# Fitting a minibinder to the helical surface of DivIVA

The target is the cell division protein DivIVA from Bacillales, shown here as a sequence that may cover only one domain: MVKKYFTVEEANELLPYVKSELTFLQKTKAEFYQKYHELQALKKQTSGQSAAEIESAVFALECSLEFLELELRLHIERIQEKGIQLKDIDLGLFDFPAFVDGREVLLCWKQGEPAVLHYHGLDEGFLGRKSL

The site is a helical surface where exposed phenylalanines and leucines lie among charged residues, mostly glutamates.

The starting design is a 73-residue minibinder: RRRRFRRRLRFLAREYKQSGSGGSGSSASSRIRAFAKVVARTIRPGERELVRYFVDDDDPDVRELAQALAAAM

Predicted starting complex, target first:
């Protein structure tokens, strides 16, 4: 796919979408890990339930984990198809390829910020951010 | 092997239907195709032939996902 470059205005127009997707990703990731820990705990049980009951519960948890992973992939791929770079789900970091003063940069948004207000060079990352 | 694969397909199809129903603005057939493309990447080489057993499955949820998988593979 041809790389998409964003204006500051375009990136800000996508923030409602990005925020909605981020909330979904964070919730789904948390549910995934909660079920993963349930699965590990269930596999360590050695008493109190029949082997058939344990097998059935393990299978259901394994399928649930698979489903949650597939949903994460689907939504991450949709974000990437728009040209948006998801950098960190937990920190809520997104980058948008752009040009500032004729240079290729990444516009940067972090969860909690009211708008896209920063950018950094392609190799500088979040810590190298500058104000727009 | 066939029975366990069918249980997996049924589970995934029903979870997806439960999560994706409710009028997101995309057609149901468009959403199942997108989901099936992601599912297809998890199908092991030895499982690919199993999908065809279920394209005419009696369970409409299994049938729908199996048909979308067959088209995606």
């Amino acid at each position: 796919m041809v790389k998409k470059y964003f204006t500051v205005e375009e990136a800000n127009e996508l923030l409602p979408y990005v925020k909605s997707e981020l909330t979904f990703l964070q919730k789904t990731k948390a549910e995934f890990y909660q079920k993963y820990h349930e699965l590990q705990a269930l596999k360590k049980q050695t008493s109190g339930q029949s082997a058939a009951e344990i097998e059935s519960a393990v299978f259901a948890l394994e399928c649930s984990l698979e489903f949650l992973e597939l949903e994460l992939r689907l939504h991450i791929e949709r974000i990437q198809e728009k040209g948006i770079q998801l950098k960190d789900i937990d920190l809520g970091l997104f980058d948008f390829p752009a040009f500032v003063d004729g240079r290729e940069v990444l516009l940067c948004w972090k969860q909690g910020e009211p708008a896209v207000l920063h950018y950094h060079g392609l190799d500088e990352g979040f810590l190298g951010r500058k104000s727009l | 092997r066939r029975r366990r694969f069918r249980r997996r397909l049924r589970f995934l199809a029903r979870e997806y239907k439960q999560s994706g129903s409710g009028g997101s603005g995309s057609s149901a057939s468009s959403r199942i195709r997108a989901f099936a493309k992601v599912v297809a990447r998890t199908i092991r080489p030895g499982e690919r032939e199993l999908v065809r057993y279920f394209v005419d499955d009696d369970d409409p949820d299994v049938r729908e996902l199996a048909q979308a998988l067959a088209a995606a593979m």

Binder helix 1 meets the target between Glu55 and Glu71, and binder helix 2 meets it between Phe67 and Glu77. All structures and outcomes here are computed, and no experiment confirms them.

Each trial makes one substitution in the reference, meaning the best design so far. The starting design is the first reference.

## Helix 1 along the target surface

Trial 1. How does F11Q, in helix 1, rate as a change to binding?

Result: Most likely harmful, by prediction. The binder's Phe11 rests against the target's Ala60, Cys63 and Ser64, whereas the glutamine variant cannot be placed on the target with confidence. These small target residues probably form a shallow bed that suits a flat, nonpolar ring better than a flexible amide.

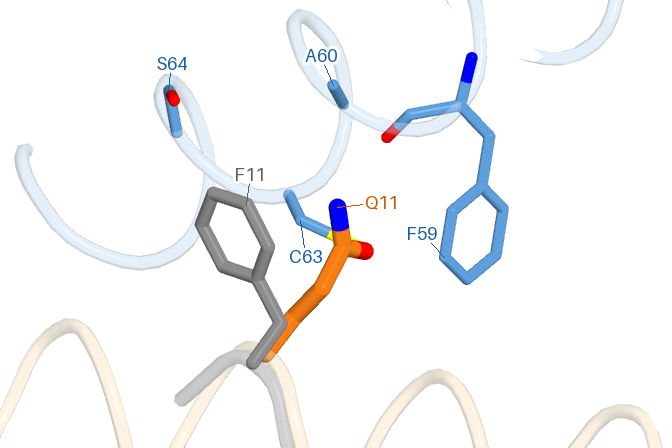
F11Q is overlaid on the reference's pose, with the old side chain in gray, the new one in orange and the target's Phe59, Ala60, Cys63 and Ser64 in blue. Each close-up shows one of several predicted models, with close polar atoms joined by dashes; some don't hold up in repeat predictions, and the text doesn't count them.

Trial 2. Is E15Y, one turn further along, harmful or helpful?

Result: Harmful, the prediction suggests. The binder's Glu15 lies against the target's Phe67. Tyrosine could in principle pair with that ring, but no reliable arrangement of the complex emerges. It may be too bulky for the space.

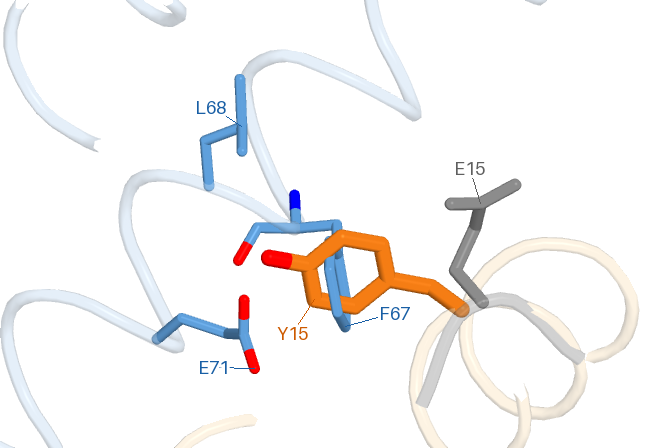
E15Y is overlaid on the reference's pose beside the target's Phe67, Leu68 and Glu71.

Trial 3. What happens to affinity when F11W enters helix 1?

Result: Predicted affinity falls. Phenylalanine's fit over the target's Ala60, Cys63 and Ser64 gives way to an uncertain binding position. Tryptophan is also aromatic, so the size and shape of the ring seem to matter.

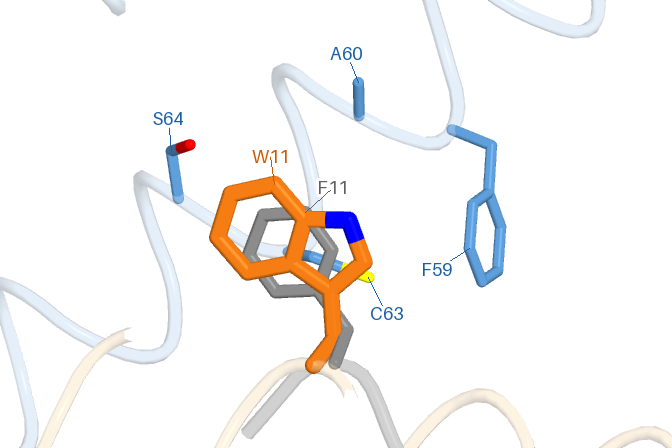
F11W is shown with the target's Phe59, Ala60, Cys63 and Ser64.

Trial 4. Can the helix 1 variant R8F out-bind the reference?

Result: No, it is predicted to fall short. The binder's Arg8 leans on the target's Glu66 and forms a salt bridge with it, a pairing of opposite charges. The variant finds no dependable placement, plausibly because a nonpolar ring cannot replace that pairing.

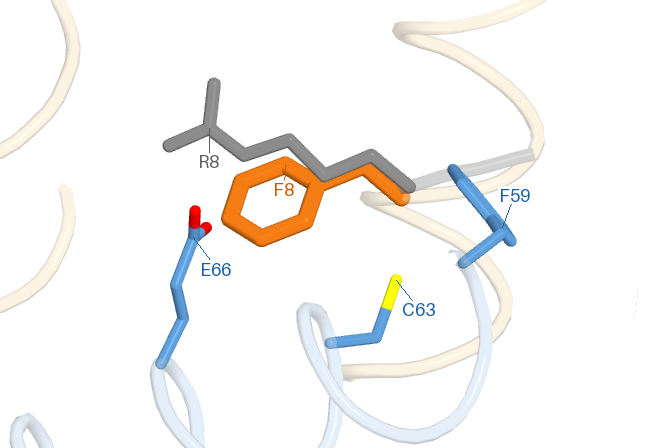
R8F is shown with the target's Phe59, Cys63 and Glu66.

Trial 5. Is complex formation favoured or disfavoured by E15D in helix 1?

Result: Neither; it is predicted to be about the same. Aspartate is shorter but keeps both the negative charge and the contact with the target's Phe67. Nearby, the binder's Phe11 trades target Ser64 for Phe59, and its Leu12 leaves target Leu70. Shortening the acid appears to achieve little, and Glu15 stays.

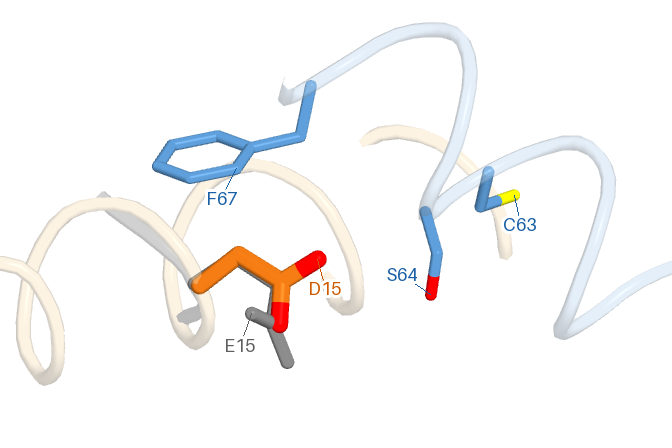
E15D is shown with the target's Cys63, Ser64 and Phe67.

## Helix 2 and the target's leucines

Trial 6. Is the helix 2 variant V38F a stronger or weaker binder than the reference?

Result: Neither; it is modelled as about on par. The binder's Val38 touches the target's Leu70, Arg73 and Leu74. Phenylalanine keeps the latter two and reaches Glu77, but both it and the binder's Leu12 lose Leu70. The larger side chain seems merely to shift the contact, and it is not kept.

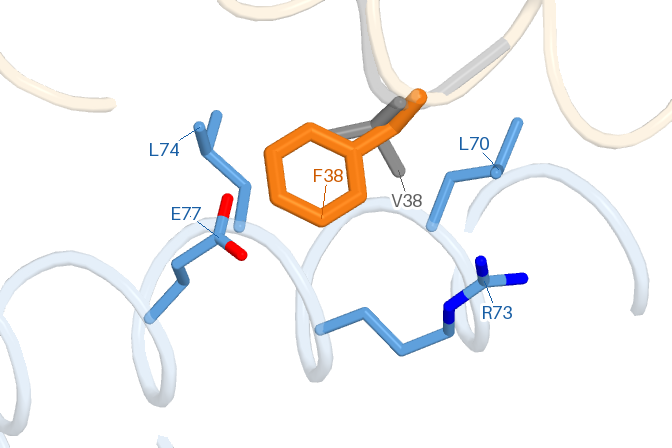
V38F is shown with the target's Leu70, Arg73, Leu74 and Glu77.

Trial 7. How does V39R, at the next position, rate as a change to binding?

Result: Most likely neutral, by prediction. The binder's Val39 only grazes the target's Leu70, while arginine settles against it and forms a salt bridge with Glu66. The binder's Arg8 also gains target Phe59 and Cys63, and its Ser21 gains target Phe24, though its Leu12 loses Leu70. The cost of confining a long, charged side chain may cancel the gains. The reference is unchanged.

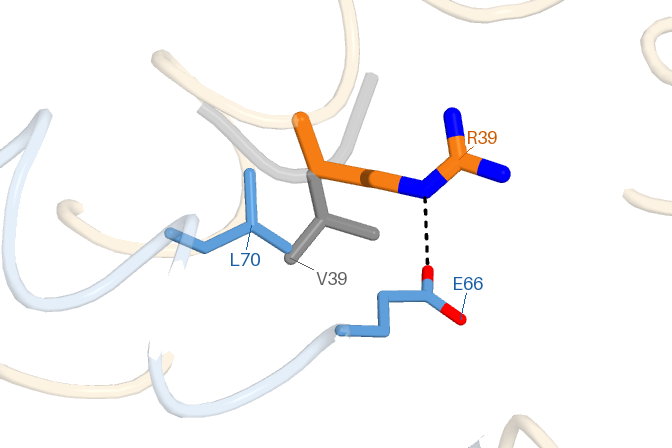
V39R is shown with the target's Glu66 and Leu70.

## Around the target's Phe59 and Phe67

Trial 8. Is E15A, in helix 1, harmful or helpful?

Result: Helpful, by a large predicted margin, and this variant becomes the reference. Alanine touches the target's Phe67 just as glutamate does. In helix 2, the binder's Val39 now rests on target Leu70, and its Thr42 hydrogen-bonds to target Glu66. Taken with the aspartate and tyrosine trials, this suggests that position 15 needs to be both small and uncharged to sit comfortably against the ring.

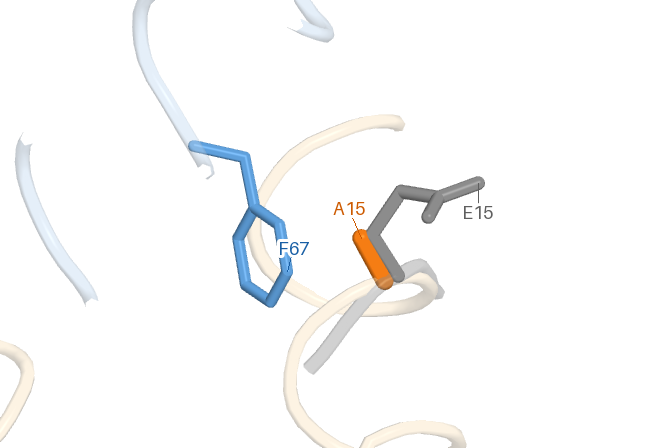
E15A is shown with the target's Phe67.

Trial 9. What happens to affinity when R4Y is introduced near the start of helix 1?

Result: Computed affinity falls. In this reference, the binder's Arg4 lies on the target's Phe59 and forms salt bridges with Glu55 and Glu62. Tyrosine retains only the Phe59 contact, so the positive charge probably matters at this acidic end of the site.

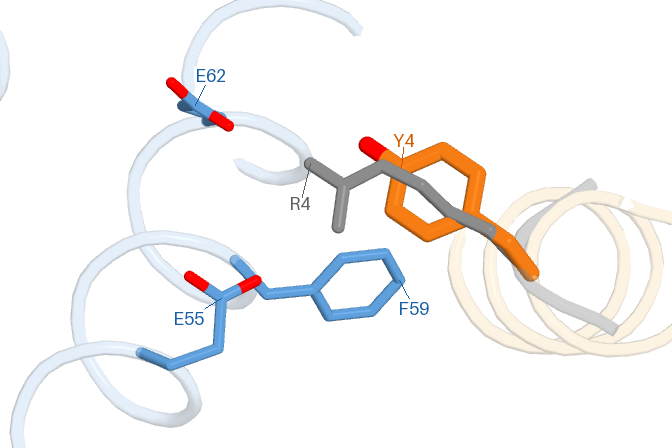
R4Y is shown with the target's Glu55, Phe59 and Glu62.

Trial 10. With Ala15 now in helix 1, can the F11W variant out-bind the reference?

Result: No, it is expected to fall short. Tryptophan keeps phenylalanine's contacts with the target's Cys63 and Ser64 and adds Phe67, but the hydrogen bond from binder Thr42 to target Glu66 disappears. The larger ring may nudge the binder out of its preferred position.

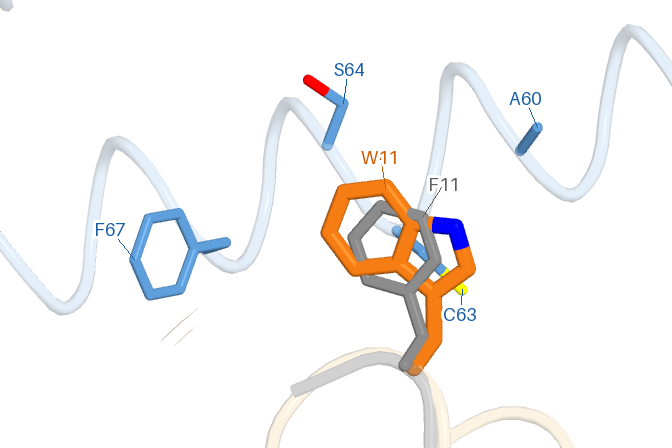
F11W is shown with the target's Ala60, Cys63, Ser64 and Phe67.

Trial 11. Is complex formation favoured or disfavoured by F35L in helix 2?

Result: Strongly disfavoured, as modelled. The binder's Phe35 spans the target's Phe67 and Leu70, and with leucine the complex has no trustworthy structure. Being nonpolar is apparently not enough here, perhaps because leucine lacks the ring's reach and broad face.

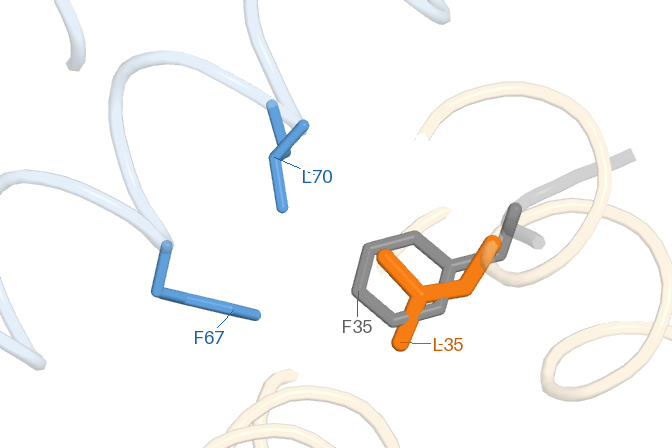
F35L is shown with the target's Phe67 and Leu70.

## The nonpolar patch and its surroundings

Trial 12. Is the helix 2 variant V39L a stronger or weaker binder than the reference?

Result: Stronger, by prediction, so V39L joins E15A in the reference. Valine and leucine both contact the target's Leu70, and the only added contact is between binder Arg8 and target Cys63. Leucine reaches further and generally suits helices better than valine, and either property could contribute. Unlike arginine, it adds length without charge.

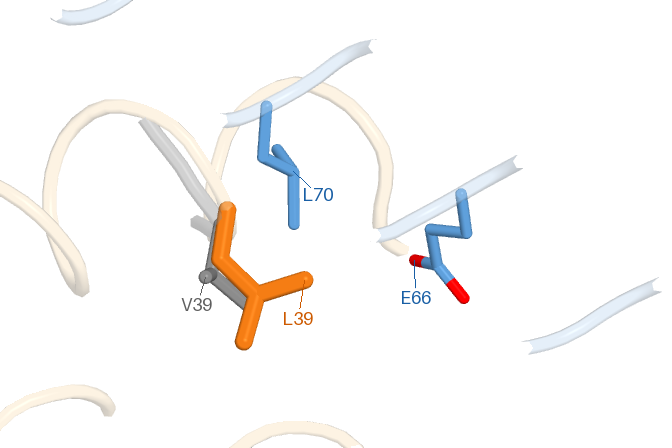
V39L is shown with the target's Glu66 and Leu70.

Trial 13. How does Y53R, in helix 3, rate as a change to binding?

Result: Most likely neutral, as computed. Neither tyrosine nor arginine makes a lasting contact with the target, which probably explains why so different a side chain matters so little. The reference keeps Tyr53.

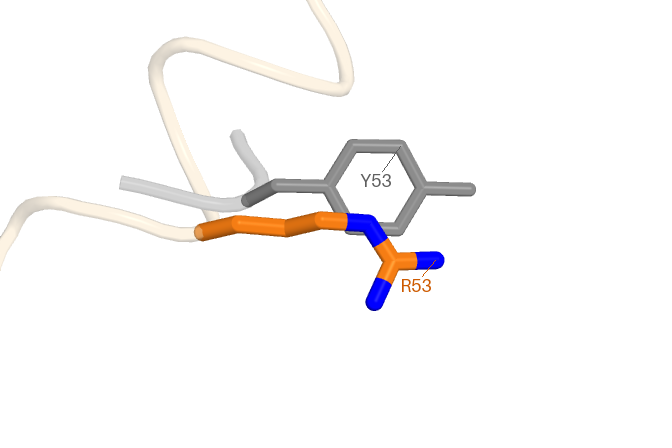
Y53R is shown with no target residue close enough to be drawn.

Trial 14. Is R7L, in helix 1, harmful or helpful?

Result: Neither, the prediction suggests. Leucine preserves arginine's contact with the target's Phe59 but gives up the salt bridge to Glu55, and the binder's Arg4 loses its own bridge to that residue. Pairing with Glu55 may be worth little, or leucine's nonpolar contact may compensate. Arg7 stays in the reference.

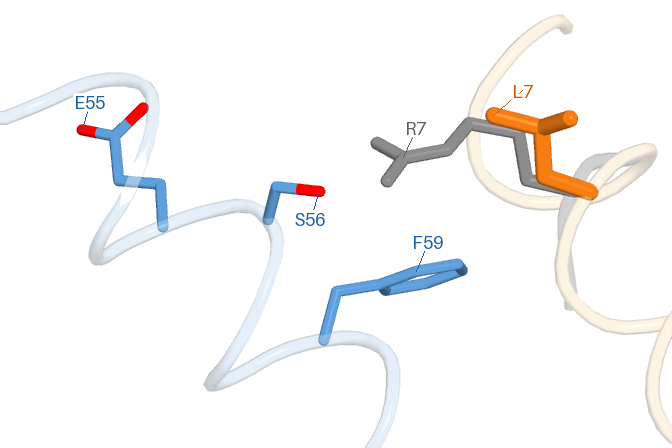
R7L is shown with the target's Glu55, Ser56 and Phe59.

Trial 15. What happens to affinity when Y16V is introduced into helix 1?

Result: Predicted affinity rises, and Y16V is carried forward. In the outgoing reference, the binder's Tyr16 only brushes the target's Phe67 and Leu74, whereas valine sits against Phe67. The binder's Ala34 also gains target Leu74, while its Leu12 loses target Leu70. Removing a bulky, poorly engaged ring may let the surfaces fit more closely.

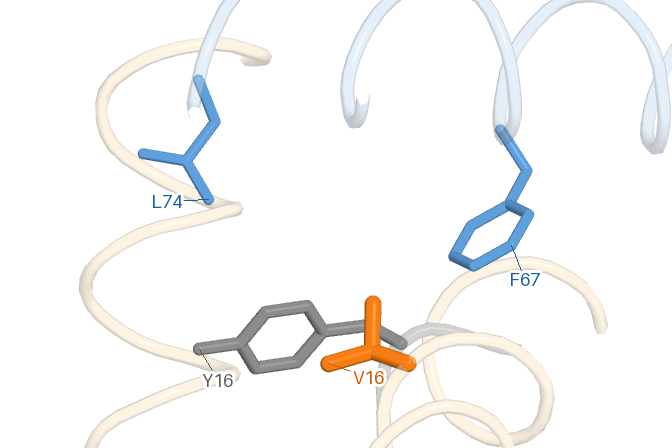
Y16V is shown with the target's Phe67 and Leu74.

Trial 16. Can the helix 2 variant F35R out-bind the reference?

Result: No, it is predicted to fall far short. The binder's Phe35 covers the target's Phe67 and Leu70, and the arginine variant cannot be positioned reliably. A flexible, charged side chain is a poor match for that nonpolar pair. Together with F35L, this points to a need for the ring itself.

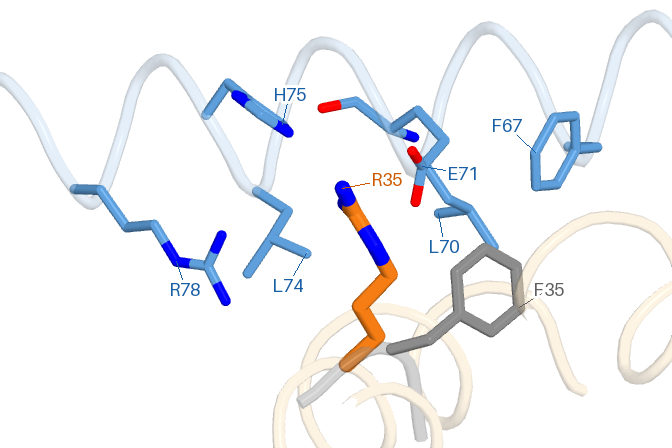
F35R is overlaid on the reference's pose beside the target's Phe67, Leu70, Glu71, Leu74, His75 and Arg78.

Trial 17. Is complex formation favoured or disfavoured by R7P in helix 1?

Result: Strongly disfavoured, by prediction. Proline touches the target's Phe59 as arginine does, but the binder's Arg4 loses its salt bridge to target Glu62. That loss alone may not explain so large a drop. Since leucine is tolerated here, the likelier cause is the backbone: proline lacks the amide hydrogen that a helix uses for hydrogen bonding.

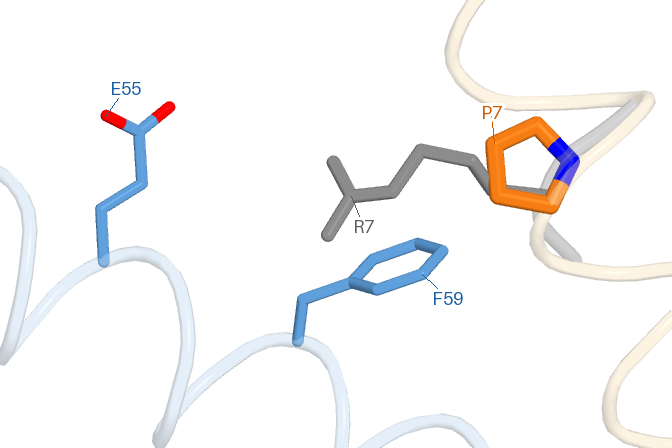
R7P is shown with the target's Glu55 and Phe59.

Trial 18. Is the helix 1 variant A15W a stronger or weaker binder than the reference?

Result: Far weaker, as modelled. Tryptophan keeps alanine's contact with the target's Phe67 and extends to Ser64, which the binder's Phe11 no longer touches. The large ring probably crowds its neighbour, in keeping with the outcome for tyrosine at position 15.

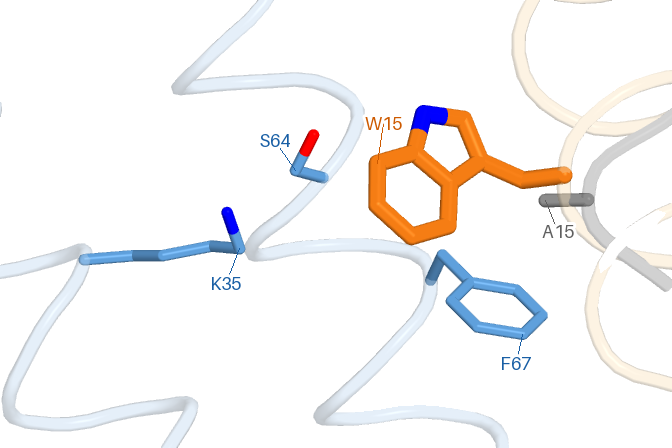
A15W is shown with the target's Lys35, Ser64 and Phe67.

## The interface as a whole

The best design of the series carries E15A, Y16V and V39L. It is predicted to bind far better than the start, and its interface is modelled with confidence.

Its sequence is: RRRRFRRRLRFLARAVKQSGSGGSGSSASSRIRAFAKVLARTIRPGERELVRYFVDDDDPDVRELAQALAAAM

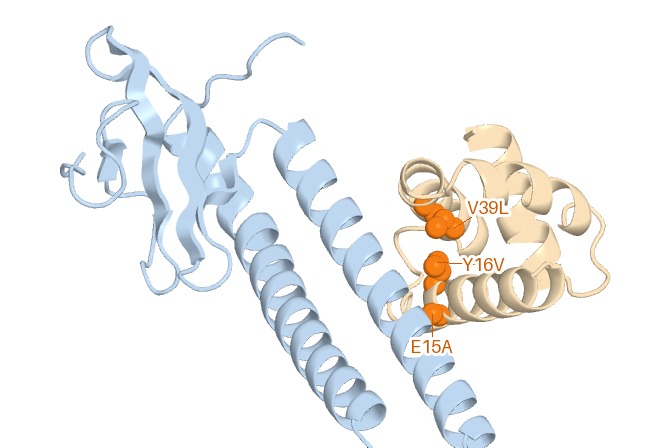
The final complex is shown with the target in pale blue, the binder in pale orange and the side chains that differ from the start as orange spheres.

The predictions favour a close, nonpolar fit around the target's Phe67 and Leu70. On the binder, that means a small, uncharged alanine at position 15, a compact valine at 16, phenylalanine at 35 and leucine at 39. Position 38 accepts valine or phenylalanine. Over the target's Cys63 and Ser64, phenylalanine is the best of the side chains tried at binder position 11.

Around this core, the predictions favour arginines facing the target's glutamates: binder Arg4 with Glu55 and Glu62, and binder Arg8 with Glu66. The binder's Arg41 pairs with target Glu77 as well, although no trial tests it. Binder position 7 can meet the target's Phe59 with either arginine or leucine.

The predictions argue against an acid or a large ring at binder position 15, leucine or arginine at 35, glutamine or tryptophan at 11, aromatic replacements for Arg4 and Arg8, and proline at 7. They favour side chains whose size and chemistry match the local surface over those that simply touch more of it.